# Nanobody designs against an Allacma fusca DUF4806 protein

The target was a DUF4806 domain-containing protein from Allacma fusca. Its site combined an acidic loop region, dotted with hydrophobic side chains, and a neighboring helical surface.

Target sequence: MEHRPNAIMDVDADDIDFELLPFNNENDLRIFAEKLASDKALRYKTVQRFESFGGRKLSLQVGAILSDLLTDELAKTFSWLGQRGNANFSQLRLQKPIYAAAKRTAKEAGVVTQIQVKEAIENWLRHARDRIEAKKKKR

Starting nanobody: DVQLQASGGGSVQAGGSLRLSCVASQNINNAFSMGWYRQVPGSQRERVALIMSGSSKLAGSVEGRFTISRDNAKNSIYLQMNNLKPEDSAVYYCRAYFTRDYWGQGTQVTVSS

Here is the predicted structure of the unmutated complex.
């Protein structure tokens, strides 16, 4: 197939799919998550992007990934299972590509488990309000 | 297979307005993202605007003058272009990502001073 744009536009090609990140509304995040389940090419690119954040420890990588995906204002409306009137984060199934990326990053360092990824996500969600308040103090 | 039909181009004087339309052959609720790009002969195609269901982004050069919108009932997106400048003259292409990129045929916009 003919190369559609030149190499400069292809340097931005992965960014076309991610240019609207971070999401600031639940509907766009849900659409993205649903597309990952059915679109193998998008899923592959997403795991590569998540892996590129790296991290010296799992919680830092997971935090970087989630901060790339959604704003803190949106994050504060989620909990893992949707407790206390929050939206249910686990139903998005985003822990799967996050786990895939974390395993790739930790390849030689040992074991990353699904429970550890879940706990890192849950902790990051729980502290969203704290991160918002910290940003206000720095301004 | 997705067909995109772009329309609404034309010639206007500087300061004028045009509204571009892009109609998709299938339900745009299934699109991950859609947008508008423009190209002047001899130059690279540039991003003008992107839209998802709840978010949009304009290129800095057109921010405040252009607005992107979508109408799911008509399977369409639009680019409202106000206060047009000669520098906005280009062929405008709509793009949609469903499972891969699809591009419309383009519509010419010519702004004379």
């Amino acid at each position: 197939m003919e190369h559609r744009p030149n190499a400069i536009m292809d340097v931005d090609a992965d960014d076309i799919d991610f240019e609207l990140l971070p999401f600031n509304n639940e509907n766009d995040l849900r659409i993205f998550a649903e597309k990952l389940a059915s679109d193998k090419a998008l899923r592959y690119k997403t795991v590569q992007r998540f892996e590129s954040f790296g991290g010296r420890k799992l919680s830092l990588q997971v935090g970087a990934i989630l901060s790339d995906l959604l704003t803190d204002e949106l994050a504060k409306t989620f909990s893992w299972l949707g407790q206390r009137g929050n939206a249910n984060f686990s139903q998005l199934r985003l822990q799967k590509p996050i786990y895939a990326a974390a395993k790739r990053t930790a390849k030689e360092a040992g074991v990353v488990t699904q429970i550890q990824v879940k706990e890192a996500i849950e902790n990051w969600l729980r502290h969203a309000r704290d991160r918002i308040e910290a940003k206000k103090k720095k301004r | 297979d997705v067909q995109l039909q772009a329309s609404g181009g034309g010639s206007v004087q500087a300061g004028g307005s045009l509204r571009l339309s892009c109609v998709a052959s299938q339900n745009i609720n299934n699109a991950f993202s859609m947008g508008w790009y423009r190209q002047v002969p001899g130059s690279q195609r540039e991003r003008v605007a992107l839209i998802m269901s709840g978010s949009s982004k304009l290129a800095g050069s057109v921010e405040g003058r252009f607005t992107i919108s979508r109408d799911n009932a008509k399977n369409s997106i639009y680019l409202q272009m106000n206060n047009l400048k000669p520098e906005d003259s280009a062929v405008y292409y709509c793009r949609a990502y469903f499972t891969r990129d699809y591009w419309g045929q383009g519509t010419q916009v010519t702004v004379s001073s």

Numbering ran sequentially along each chain, without an antibody scheme. Initially, the binder's CDR2 lay against target residues from E19 to I31, CDR1 and CDR3 both reached target D17 and K35, and the framework met target M9 and E19. All structures and binding effects were computed, not measured, and may be mistaken. Each design was compared with the working design, the best up to that point.

1. Binder S53->A and G54->A changed CDR2, where S53 hydrogen-bonded to target N27 and D28 and both backbones bonded to D28. Predicted affinity rose, and this became the working design. A53 only grazed target N27, D28 and I31, while A54 kept its backbone bond. The contacts did not explain the gain.

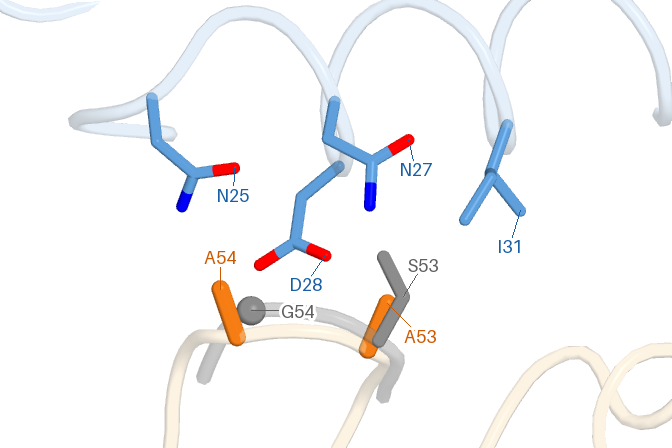
Binder S53->A and G54->A beside target N27, D28 and I31, with old side chains gray, new ones orange and target residues blue. Only one of the repeated predictions is pictured each time, with dashes for its possible hydrogen bonds; the discussion ignores those that don't recur across predictions.

2. Binder S55->G in CDR2 was paired with R95->E in CDR3. S55 had hydrogen-bonded to target N25 and D28, and R95 had rested against target I16. The pair was predicted to destabilize the complex greatly and was dropped. No reliable binding arrangement emerged. Lost serine bonds or a new negative charge near the acidic loop could have been responsible.

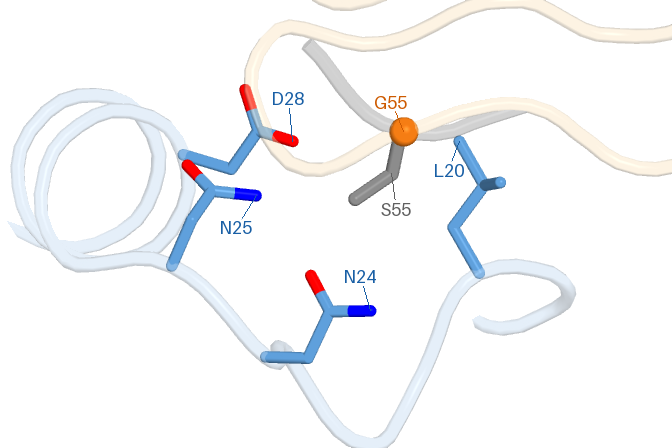
Binder S55->G, laid onto the earlier design's pose, near target L20, N25 and D28.

3. Binder A54->G restored the CDR2 glycine at a position whose backbone bonded to target D28. Predicted affinity held about level, and A54 stayed. That bond persisted, while binder L50 gained contact with target I16 and binder S55 lost its bond to target N25. The first design's gain therefore probably came from S53->A.

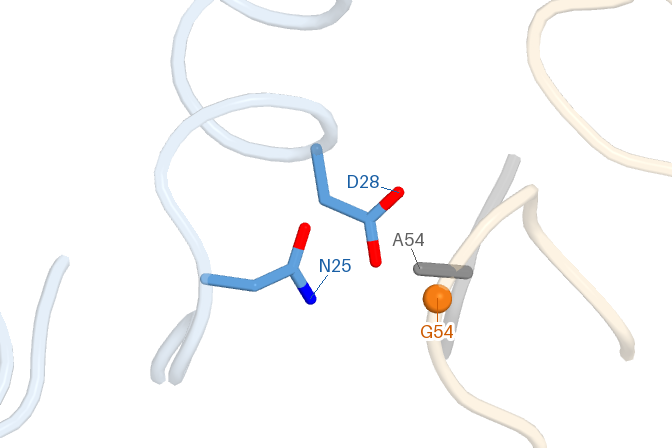
Binder A54->G beside target N25 and D28.

4. Binder S33->W replaced a CDR1 serine that had no consistent target contact. The design outperformed the working design in silico by a wide margin and took its place. W33 lay against target I16 and hydrogen-bonded to D17. Binder R47 and L50 also gained contact with I16, as binder R95 lost it. The indole probably suited this spot by covering a hydrophobic side chain while offering its NH to the adjacent aspartate.

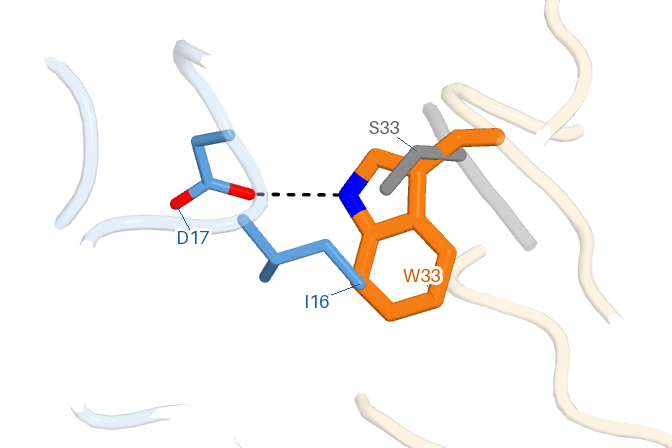
Binder S33->W beside target I16 and D17.

5. Binder S55->R replaced the CDR2 serine that touched target L20 and bonded to N25 and D28. Predicted affinity fell sharply, so serine remained. Arginine contacted target L20 and N24 and bonded to the backbones of L20 and P22, but the N25 and D28 bonds vanished. It was probably too long to sit where serine had, despite a charge complementary to D28.

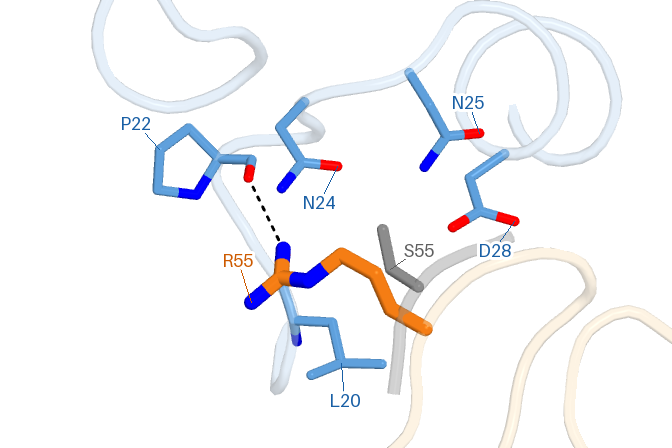
Binder S55->R among target L20, P22, N24, N25 and D28.

6. Binder S56->N altered a CDR2 residue that only brushed target L20. The design performed comparably in silico and was not adopted. Asparagine made the same marginal contact, suggesting that this position contributed little.

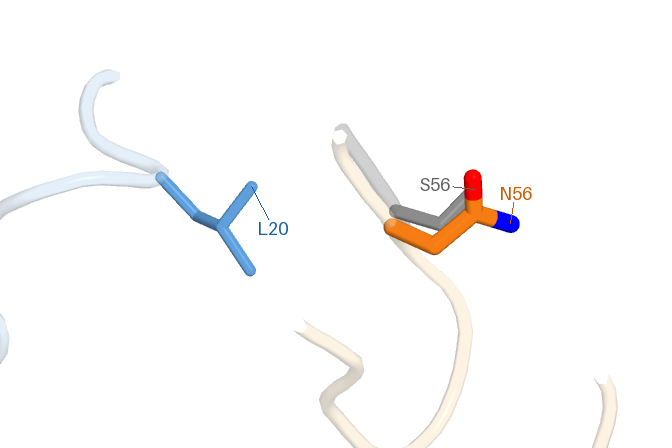
Binder S56->N near target L20.

7. Binder I51->W and K57->L came together in CDR2. I51 had skimmed target L20, while K57 had formed a salt bridge with target E19. The design underperformed severely in silico and was set aside. W51 found no lasting target contact, L57 touched E19 without pairing charges, and binder R95 lost a salt bridge to target D12. Both the missing bridges and tryptophan's bulk may have mattered.

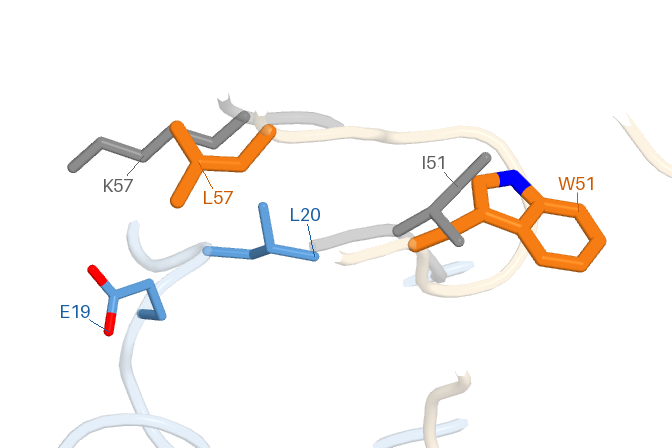
Binder I51->W and K57->L near target E19 and L20.

8. Binder S55->V put a small branched side chain in place of the serine bonded to target N25 and D28. It was predicted to destabilize the complex and was not kept. Valine touched target L20, F23 and D28 and retained the backbone bond to D28. Its packing apparently fell short of repaying the lost hydroxyl bonds.

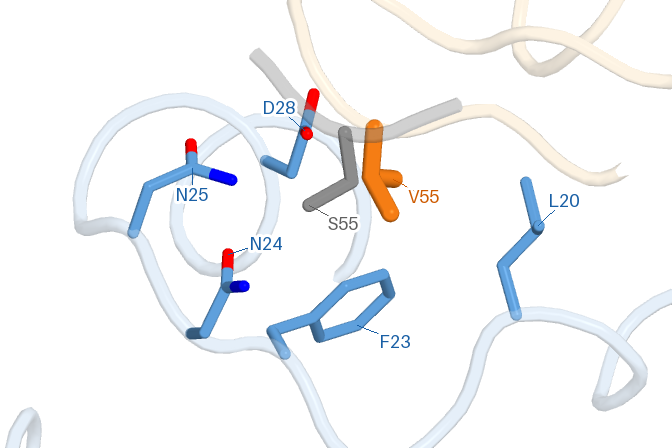
Binder S55->V among target L20, F23, N25 and D28.

9. Binder S55->H exchanged the same serine, with its bonds to target N25 and D28, for a ring. A steep fall in predicted affinity left the working design unchanged. Histidine kept the contact with target L20 and the backbone bond to D28, but neither side-chain bond. Binder L50 lost its packing against L20, and binder K57 shifted its packing from target E19 to L20, suggesting that the ring disturbed its neighbors.

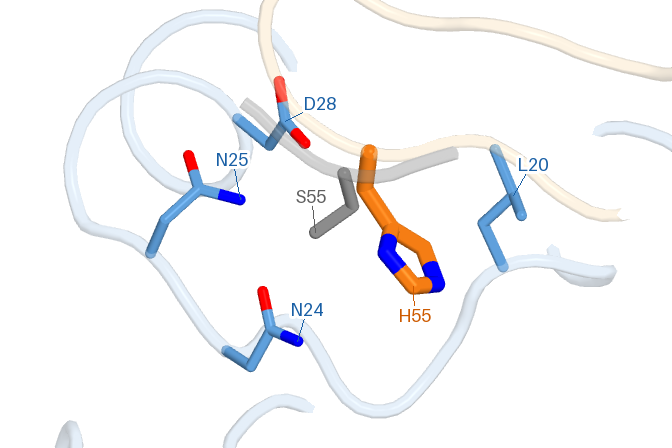
Binder S55->H near target L20, N25 and D28.

10. Binder F32->Y and W33->Y changed CDR1. Binder F32 had nestled against target D17, F32, K35 and L42, while W33 had covered target I16 and bonded to D17. The pair underperformed in silico and was discarded. Y32 kept the helical contacts and bonded to the D17 backbone, while Y33 touched I16 without bonding to D17. Losing the indole was a plausible cause, but other contacts shifted too, and neither replacement was tested alone.

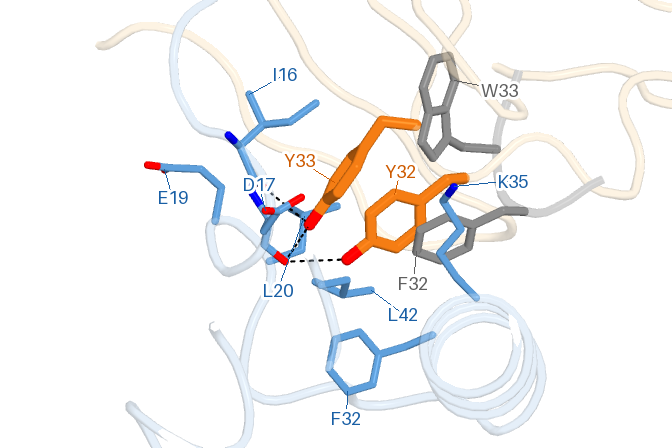
Binder F32->Y and W33->Y among target I16, D17, F32, K35 and L42.

11. Binder K57->L, now alone, removed the CDR2 lysine paired with target E19. Predicted affinity fell, and lysine was retained. Leucine scarcely reached target E19 and L20, pointing to the lost salt bridge as the cost. The larger drop in design 7 suggested that I51->W had added harm there.

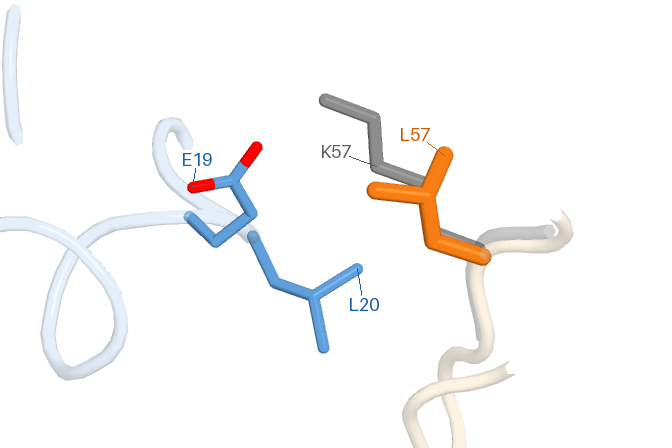
Binder K57->L beside target E19 and L20.

12. Binder K57->M swapped that same partner of target E19 for a flexible, uncharged side chain. The replacement was predicted to destabilize the complex and went no further. Methionine lay against target E19 and L20, so contact alone seemed unable to substitute for the positive charge.

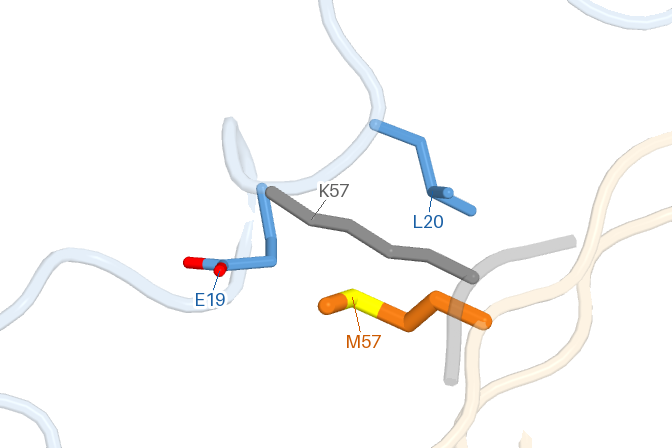
Binder K57->M beside target E19 and L20.

13. Binder M52->Y replaced the CDR2 methionine seated against target L20, F23 and D28. The design underperformed heavily in silico, and methionine stayed. Tyrosine kept those contacts and bonded to the target D17 backbone, but binder S55 lost packing against L20, as did binder K57 against target E19. The rigid ring probably fitted less well than a flexible chain, despite its extra bond.

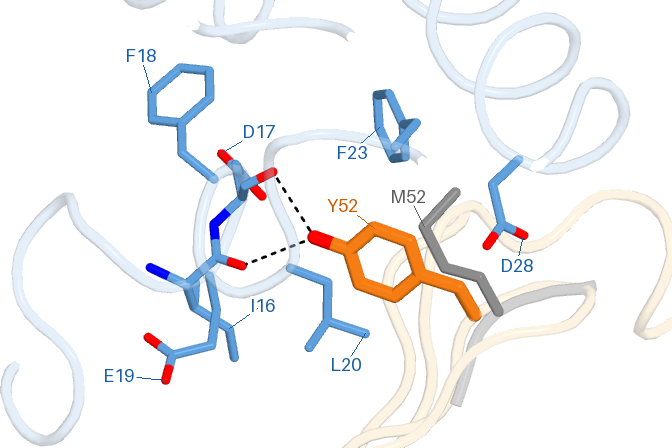
Binder M52->Y among target D17, E19, L20, F23 and D28.

14. Binder S55->I introduced a hydrophobic side chain where serine bonded to target N25 and D28. Predicted affinity was essentially unchanged, and serine was kept. Like valine, isoleucine touched target L20, F23 and D28 and preserved the backbone bond. Its extra carbon may have improved packing enough to offset the missing hydroxyl.

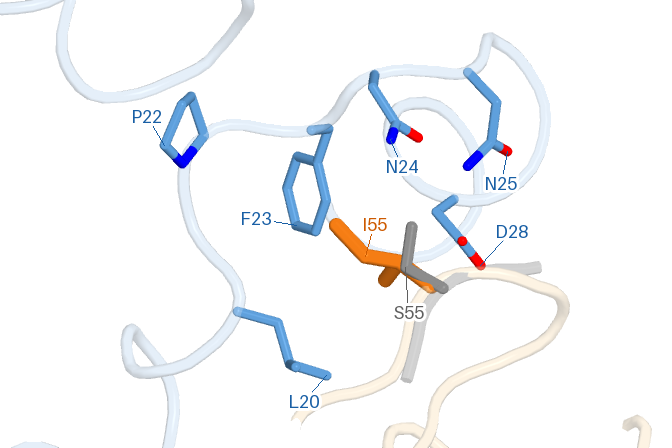
Binder S55->I among target L20, F23, N25 and D28.

15. Binder F98->Y added a hydroxyl to a CDR3 residue whose backbone bonded to target K35. The predicted stability of the complex hardly moved, so F98 remained. Tyrosine made the same bond, and its hydroxyl apparently found no target partner.

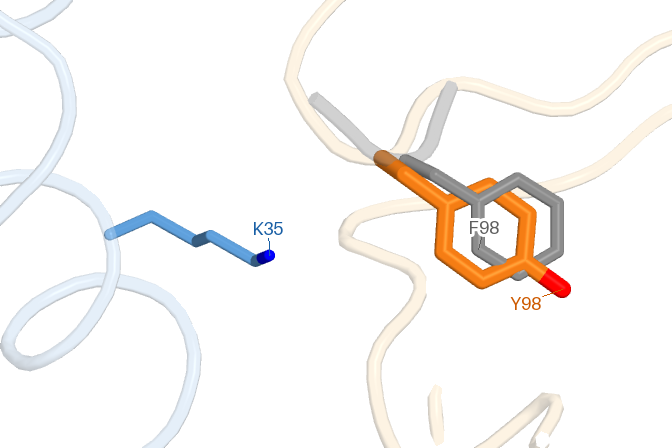
Binder F98->Y near target K35.

16. Binder Y97->N shortened a CDR3 side chain that hydrogen-bonded to target D39. It was predicted to stabilize the complex and entered the working design. N97 bonded to target K35 instead, while binder N30 lost its backbone bond to that lysine. The compact amide may have been a better partner for K35.

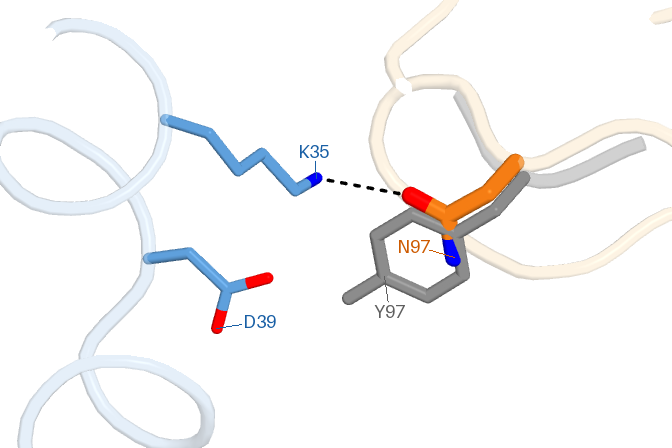
Binder Y97->N beside target K35 and D39.

17. Binder F98->I removed the ring from the CDR3 residue bonded through its backbone to target K35. The design roughly matched the working design in silico and was not carried forward. The bond survived again, with packing shifts in CDR2, suggesting that the backbone mattered more here than the side chain.

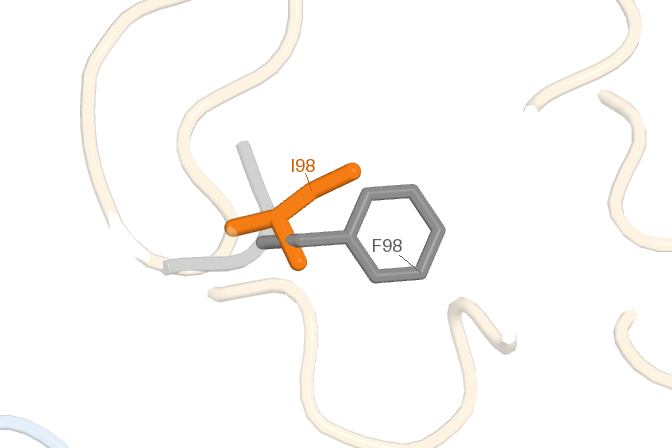
Binder F98->I, with no target residue close enough to be drawn.

The best overall was design 16, which carried S33->W, S53->A, G54->A and Y97->N. It far outperformed the starting nanobody in silico, and its interface was modelled with confidence.

Final sequence: DVQLQASGGGSVQAGGSLRLSCVASQNINNAFWMGWYRQVPGSQRERVALIMAASSKLAGSVEGRFTISRDNAKNSIYLQMNNLKPEDSAVYYCRANFTRDYWGQGTQVTVSS

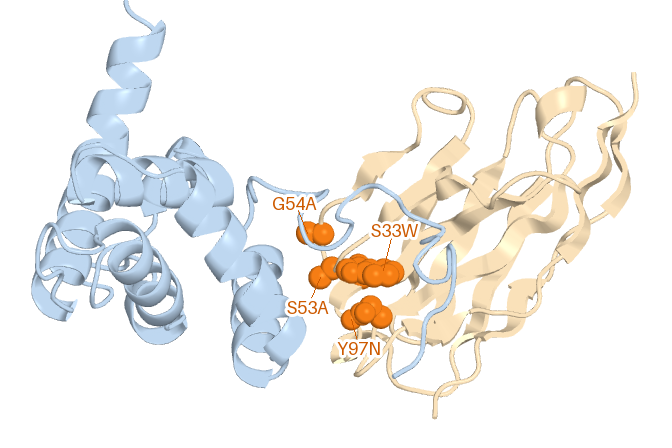
The whole final complex, with the target pale blue, the binder pale orange and side chains that differ from the start as orange spheres.

Along the target's acidic loop, the predictions favored hydrophobic cover combined with hydrogen-bond donors and positive charge. Binder W33 served target I16 and D17, and binder K57 paired with target E19. Binder R47 and R95 supplied further salt bridges, though neither was probed alone. Against target L20, F23 and D28, the preferred CDR2 had a flexible hydrophobic M52, alanine at 53, and backbone bonds from positions 53 to 55 to D28. Binder position 55 accepted serine's hydroxyl or isoleucine's packing. Around target K35, the favored arrangement was binder F32's ring, a small amide at 97 and the backbone of 98. Binder positions 54, 56 and 98 tolerated the replacements tried.

The predictions argued against arginine, histidine or valine at binder position 55, tyrosine at 52, and uncharged hydrophobic residues at 57. They also disfavored the pairs S55->G with R95->E, I51->W with K57->L, and F32->Y with W33->Y.